The starting design is an 81-residue minibinder that rests its second and third helices, and the loop between them, against an ester cyclase from unclassified Acidobacteriota.

Target sequence: MLDSVTRRRRTILMSAENKAIVRRLYGEVWNGRRLEIVNEIISPSHALHDNNTPGSSIGPEHYKRTVTRFLTGFPDLRFSIEDVVAEEEKLAVSWNFSGTHKGKYMGISATNTKVSVDGITIHHIVNGKIMDSYVSWDALGMMQQLGAVPATGKAKDASAP

Starting binder: SLEEYLNEDDENVKKSPLFELIRIHFELEEEGEAEKEQLIFVFESLVETFGKEKFKKALVLASLKFKVDEEFVKKVLKKFD

Binder helix 2 lays nonpolar side chains around target L35 and T68, flanked by salt bridges to target E61, K64 and R65. The loop reaches target R69 and K104, while helix 3 covers target T72 and P75. All structures and outcomes here are computed, and no effect on binding has been tested by experiment.

Each variant is compared with the reference, the best design so far, initially the starting binder. Substitutions always refer to the binder.

## Variant 1

Problem: Binder Q38 touches target G103 and hydrogen-bonds to the K104 backbone, while binder E8 and S63 make no lasting target contact. How do E8->A, Q38->D and S63->A fare together?

Solution: The variant ranks better and becomes the reference. D38 keeps glutamine's contacts, and binder E35 gains a salt bridge to target K104. Extra negative charge may suit this lysine-bearing loop, but no single substitution can be credited.

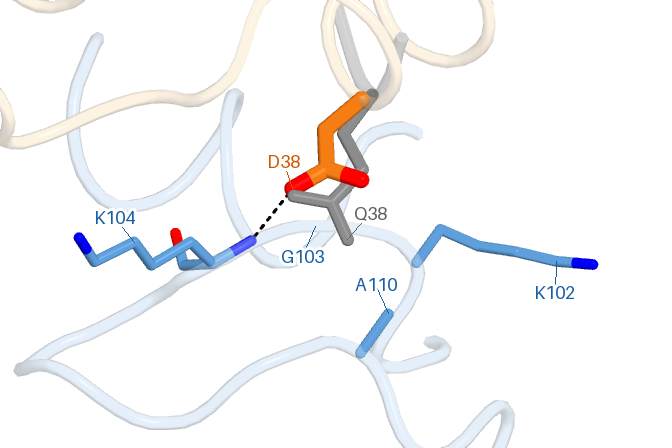
Q38->D beside target K102, G103 and K104, with the old side chain gray, the new one orange and target residues blue. Only one of the repeated predictions is pictured each time, with dashes for its possible hydrogen bonds; the discussion ignores those that don't recur across predictions.

## Variant 2

Problem: Binder L18, in helix 2, has no stable contact with the target. What does L18->A do?

Solution: It scores above the reference and is carried forward. A18 also stays clear of the target. Binder E20 now meets target L35 and binder V42 leaves target P75, but these shifts do not clearly explain the gain.

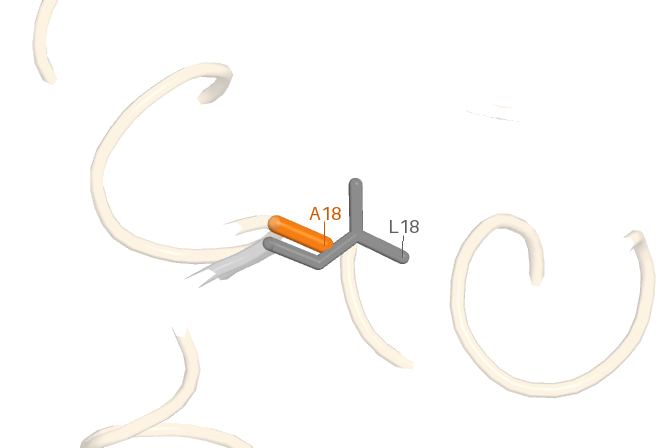
L18->A, with no target residue near enough to draw.

## Variant 3

Problem: Binder D38, in helix 3, contacts target G103 and the K104 backbone. What follows from reversing its charge with D38->R?

Solution: The ranking is essentially unchanged, so D38 stays. Arginine still touches target G103 and hydrogen-bonds to the K102 backbone instead. Backbone offers both donors and acceptors, which may let either charge fit.

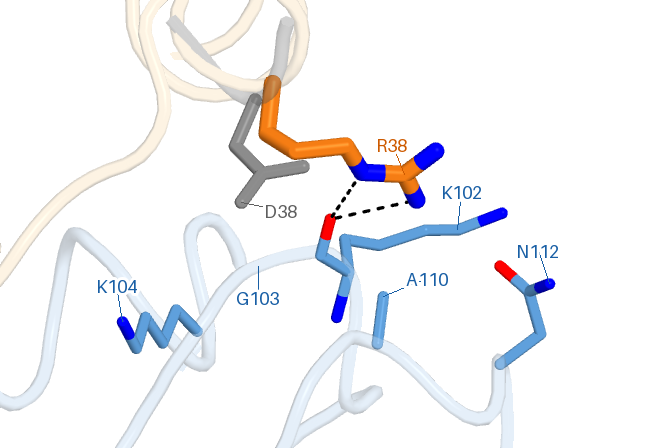
D38->R near target K102, G103 and K104.

## Variant 4

Problem: Binder E31, at the end of helix 2, forms a salt bridge with target R65. Where does E31->H rank?

Solution: It ranks worse and is dropped. H31 holds no steady contact, and binder E20 loses its packing against target K64. A mostly neutral histidine probably cannot replace the carboxylate's attraction to arginine.

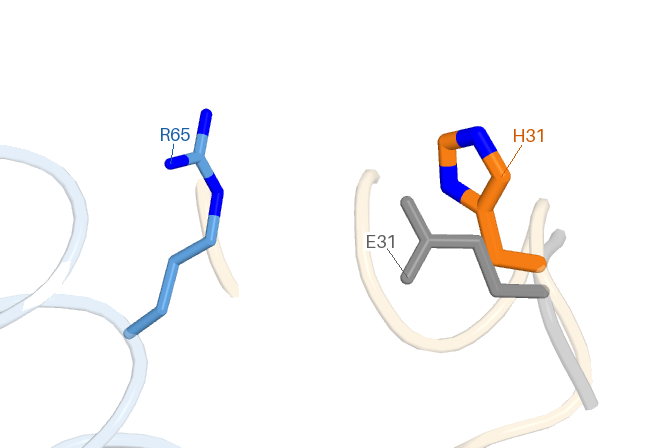
E31->H with target R65.

## Variant 5

Problem: Binder I24, in helix 2, lies against target K64, R65 and T68. How does I24->T compare?

Solution: The variant scores below the reference, which keeps I24. Threonine touches the same residues, although the binder's loop loses contacts with target K104. Being smaller and more polar, it likely covers the nonpolar parts of its neighbors less well.

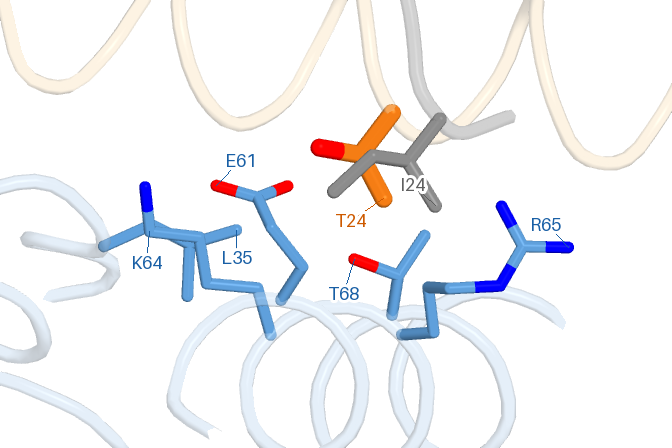
I24->T facing target K64, R65 and T68.

## Variant 6

Problem: In binder helix 2, P17 touches target R34 and E36, L21 touches target R33, L35 and T68, and E31 pairs with target R65. What comes of P17->K, L21->V and E31->Y?

Solution: The combination ranks far worse and is discarded. K17 brings positive charge close to target R34, V21 no longer reaches target T68, and Y31 loses the salt bridge. Repulsion and the missing bridge are plausible causes, though this variant cannot separate them.

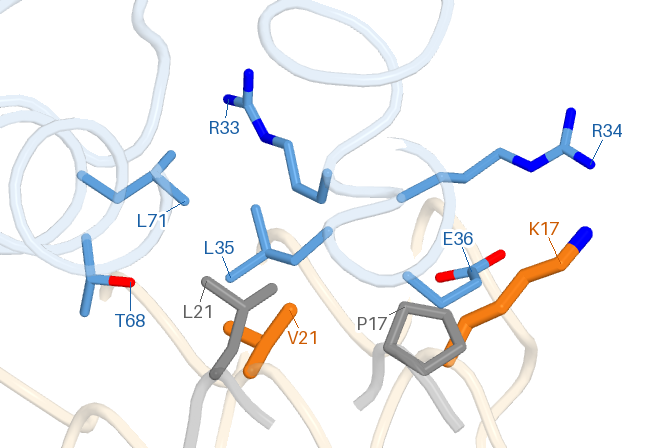
L21->V and P17->K near target R33, R34, L35 and E36.

## Variant 7

Problem: Binder L21 rests against target R33, L35 and T68. What does L21->V do alone?

Solution: It scores about level with the reference, and L21 remains. Valine keeps target L35 and picks up L71, so a smaller nonpolar residue seems adequate. This points toward the other substitutions, or their combination with it, as the trouble in variant 6.

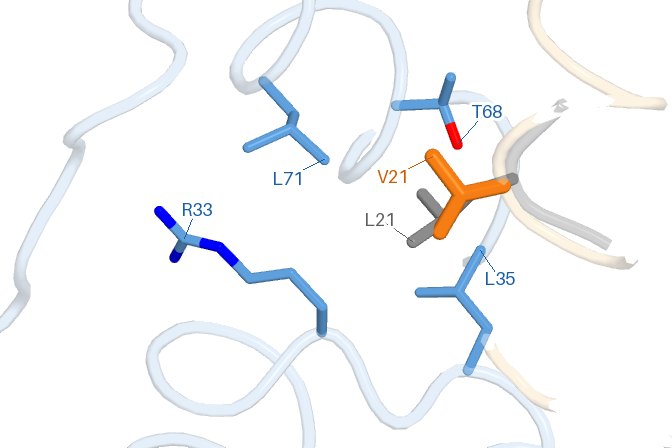
L21->V among target R33, L35, T68 and L71.

## Variant 8

Problem: Binder H25, in helix 2, touches target T68 and T72 and hydrogen-bonds to the latter. How does H25->V fare?

Solution: It ranks better, giving a new reference. V25 touches only target T72, but binder A34 now meets that residue too, binder V42 reaches target L71, and binder E33 bridges to target R65. A compact nonpolar side chain may let its neighbors settle closer, outweighing the lost hydrogen bond.

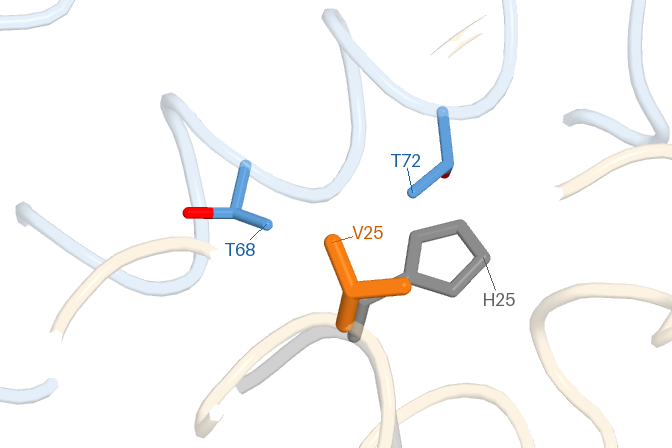
H25->V beside target T68 and T72.

## Variant 9

Problem: Binder L21 now contacts target R33, L35, T68 and L71. What is the effect of L21->K?

Solution: The variant scores below the reference and is set aside. Lysine hydrogen-bonds to the backbone of target R33 but leaves T68 and L71, while binder S45 loses target P75. A charge probably fits poorly against this partly hydrophobic patch.

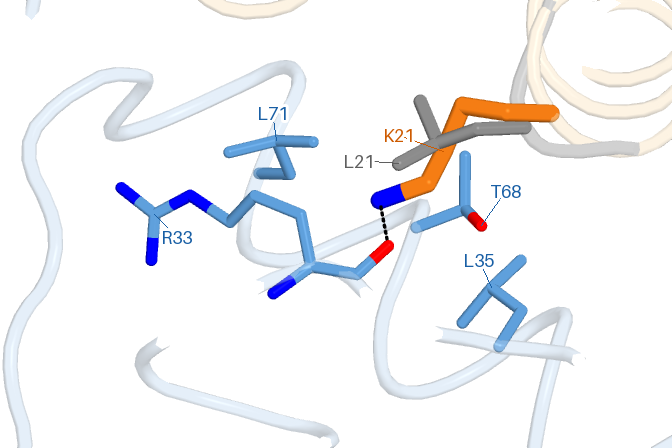
L21->K among target R33, L35, T68 and L71.

## Variant 10

Problem: Binder E20 and E35 form salt bridges with target K64 and K104, respectively, and binder A8 lies outside the interface. How do A8->S, E20->D and E35->D compare?

Solution: Together they rank worse, and none is kept. Both shorter acids retain their bridges, but D20 loses its packing against target K64, and binder E33 parts from target R65. Reduced reach may matter, though the cause is not isolated.

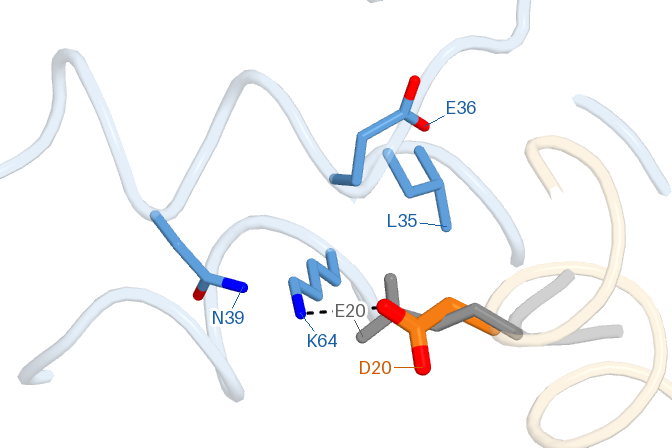
E20->D near target L35 and K64.

## Variant 11

Problem: The backbone of binder G32, in the loop, hydrogen-bonds to target K104. What happens with G32->Y?

Solution: It scores below the reference, so glycine stays. Y32 has no lasting contact, and binder E31 and E33 both lose target R65, with E31 switching to target R69. Glycine may permit a backbone shape that tyrosine disfavors.

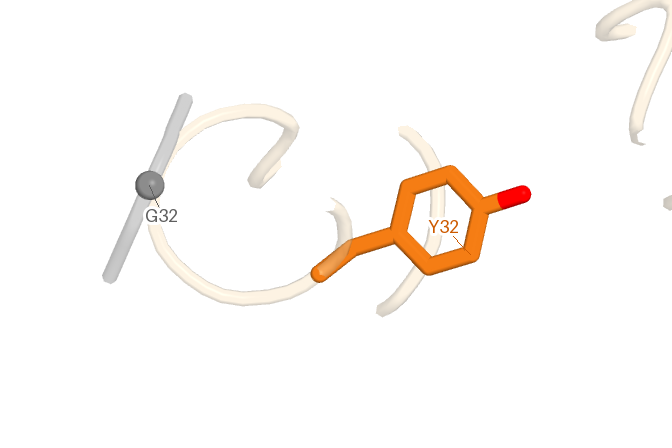
G32->Y, with the old binder overlaid on the new pose and no target residue close enough to draw.

## Variant 12

Problem: Binder R23, E31 and E35 pair with target E61, R65 and K104, respectively. Where do R23->I, E31->N and E35->D leave the design?

Solution: It ranks far worse, and the reference stands. The binder cannot be placed reliably on the target, so its contacts are unknown. Losing the charge at binder position 31 is a plausible contributor, given variant 4.

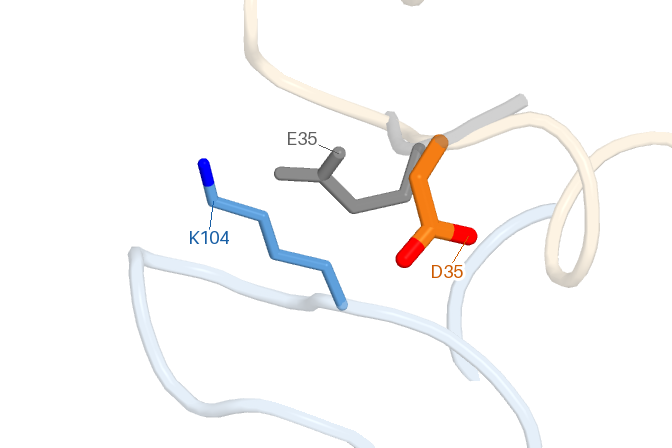
E35->D near target K104, with the variant overlaid on the earlier design's pose.

## Variant 13

Problem: Binder V25 sits against target T72. How does V25->Y rank?

Solution: It ranks worse, and valine is retained. Tyrosine spreads across target T68, L71 and T72, but binder A34 loses target T72 and binder V42 loses target L71. Like histidine, the bulky ring may hold neighboring residues away.

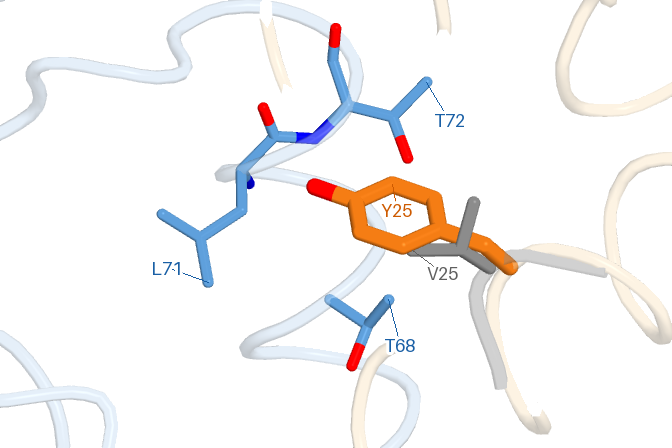
V25->Y beside target T68, L71 and T72.

## Variant 14

Problem: Binder R23, in helix 2, forms a salt bridge with target E61. What does R23->Y change?

Solution: The ranking hardly moves, and R23 stays. Tyrosine makes no stable contact, but binder E27 also ceases to sit near the like-charged target E61. The bridge may be worth little, or reduced repulsion may offset its loss.

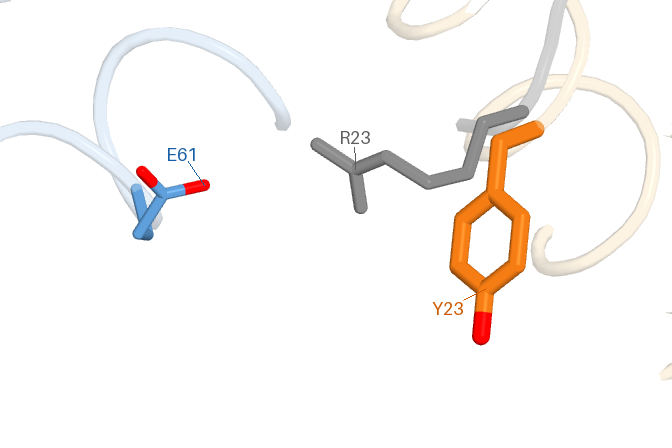
R23->Y with target E61.

## Variant 15

Problem: Binder V25 touches target T72, binder F41 in helix 3 covers target P75 and K102, and binder L59 in helix 4 has no steady target contact. How do V25->L, F41->D and L59->F fare?

Solution: They score about the same and are not adopted. L25 shifts to target T68, D41 keeps only target P75, and F59 stays off the interface. The ring at binder position 41 seems dispensable here, although opposing effects could cancel.

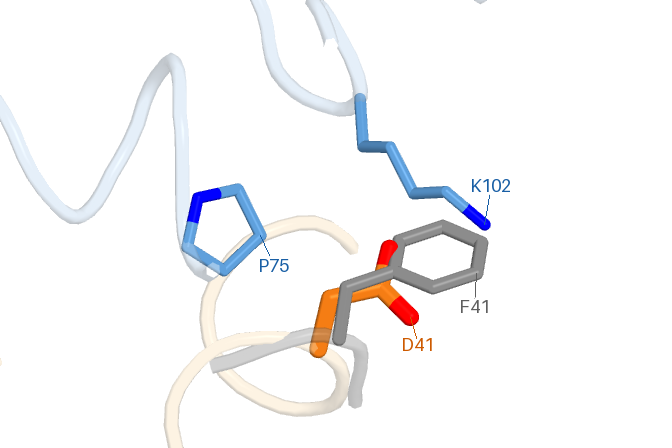
F41->D near target P75 and K102.

## Variant 16

Problem: Binder L21 meets target R33, L35, T68 and L71, binder I24 meets target K64, R65 and T68, and binder E31 pairs with target R65. What results from L21->K, I24->L and E31->Q?

Solution: The variant scores far below the reference and is dropped. K21 keeps only target L35 and L71, while L24, Q31 and binder E33 all lose target R65. The cost of lysine, seen in variant 9, probably adds to that of leaving this arginine.

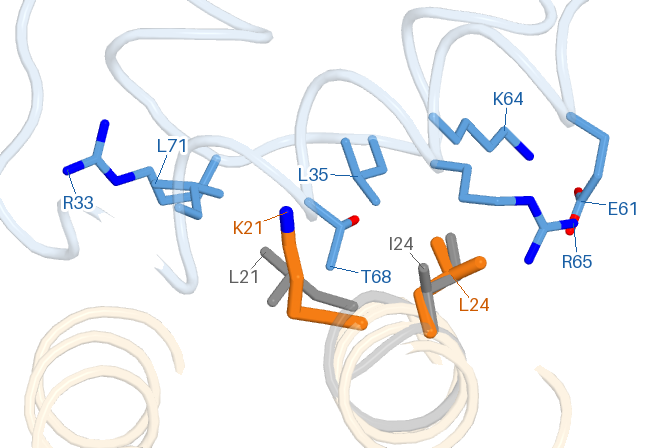
L21->K and I24->L near target L35, K64, R65, T68 and L71.

## Variant 17

Problem: Binder E20 contacts target L35 and K64, binder I24 contacts target K64, R65 and T68, and binder D38 contacts target G103 and K104. How do E20->D, I24->Q and D38->S compare?

Solution: They rank worse, leaving the reference in place. D20 retains only its bridge to target K64, Q24 loses target R65, and S38 merely grazes the surface. Polarity at binder position 24 may hurt, as in variant 5, but any of the substitutions could contribute.

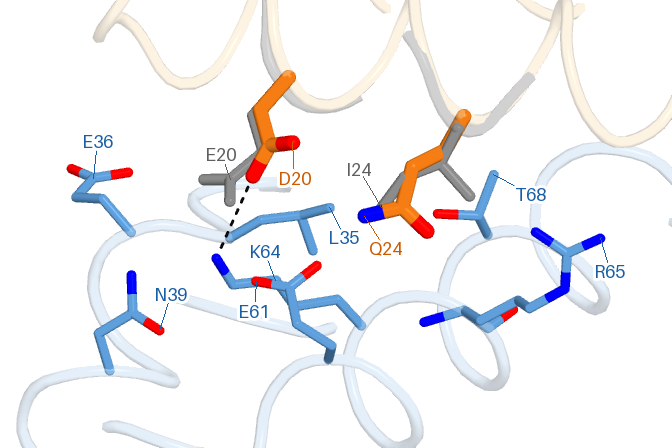
I24->Q and E20->D near target L35, K64, R65 and T68.

## Variant 18

Problem: Binder R23 pairs with target E61. What does R23->K, which keeps the positive charge, do?

Solution: It ranks level with the reference and is not carried forward. Lysine forms no lasting bridge, and binder E27 is again no longer close to target E61. As with tyrosine, giving up this bridge appears to have little net cost.

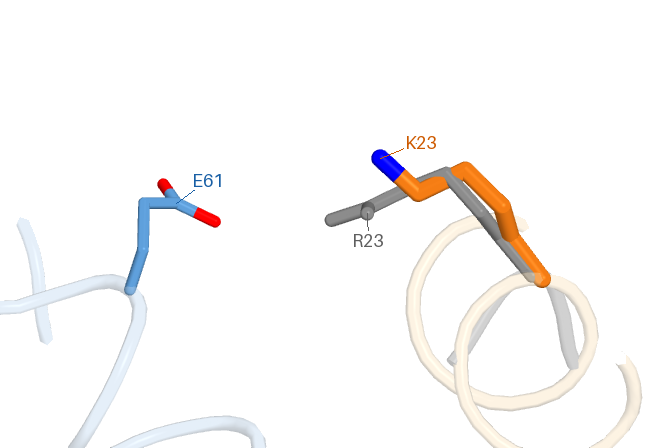
R23->K with target E61.

## The final design

The best design is variant 8, which carries E8->A, L18->A, H25->V, Q38->D and S63->A. It ranks far better than the start, and its interface is predicted with confidence.

Final binder: SLEEYLNADDENVKKSPAFELIRIVFELEEEGEAEKEDLIFVFESLVETFGKEKFKKALVLAALKFKVDEEFVKKVLKKFD

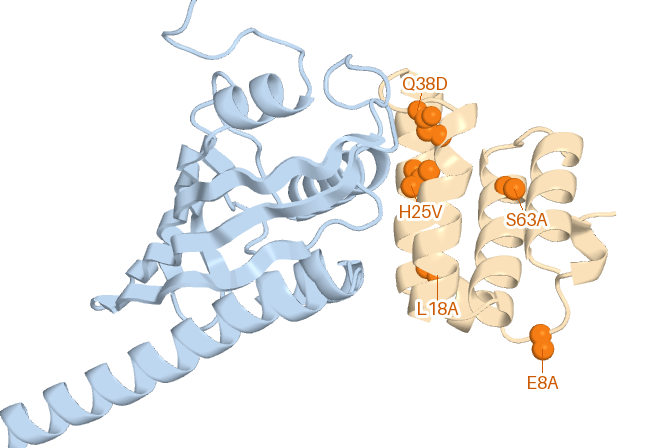
The final complex, with the target pale blue, the binder pale orange and side chains that differ from the start as orange spheres.

The predictions favor a nonpolar strip on binder helix 2: leucine or valine at 21, isoleucine at 24 and a compact valine at 25, covering the target around L35, T68, L71 and T72. Beside it they favor acids facing the target's basic residues, most clearly binder E31 opposite target R65. Glutamates at binder 20 and 35 and aspartate at 38 also fit, though the evidence for preferring them comes from combined substitutions, and arginine does about as well at 38. Alanine is favored over leucine at binder 18 for unclear reasons, while 23 is tolerant.

The changes the predictions disfavor in the binder are lysine at 21, a polar residue at 24, a bulky ring at 25, loss of the acid at 31, and tyrosine in place of the loop glycine at 32.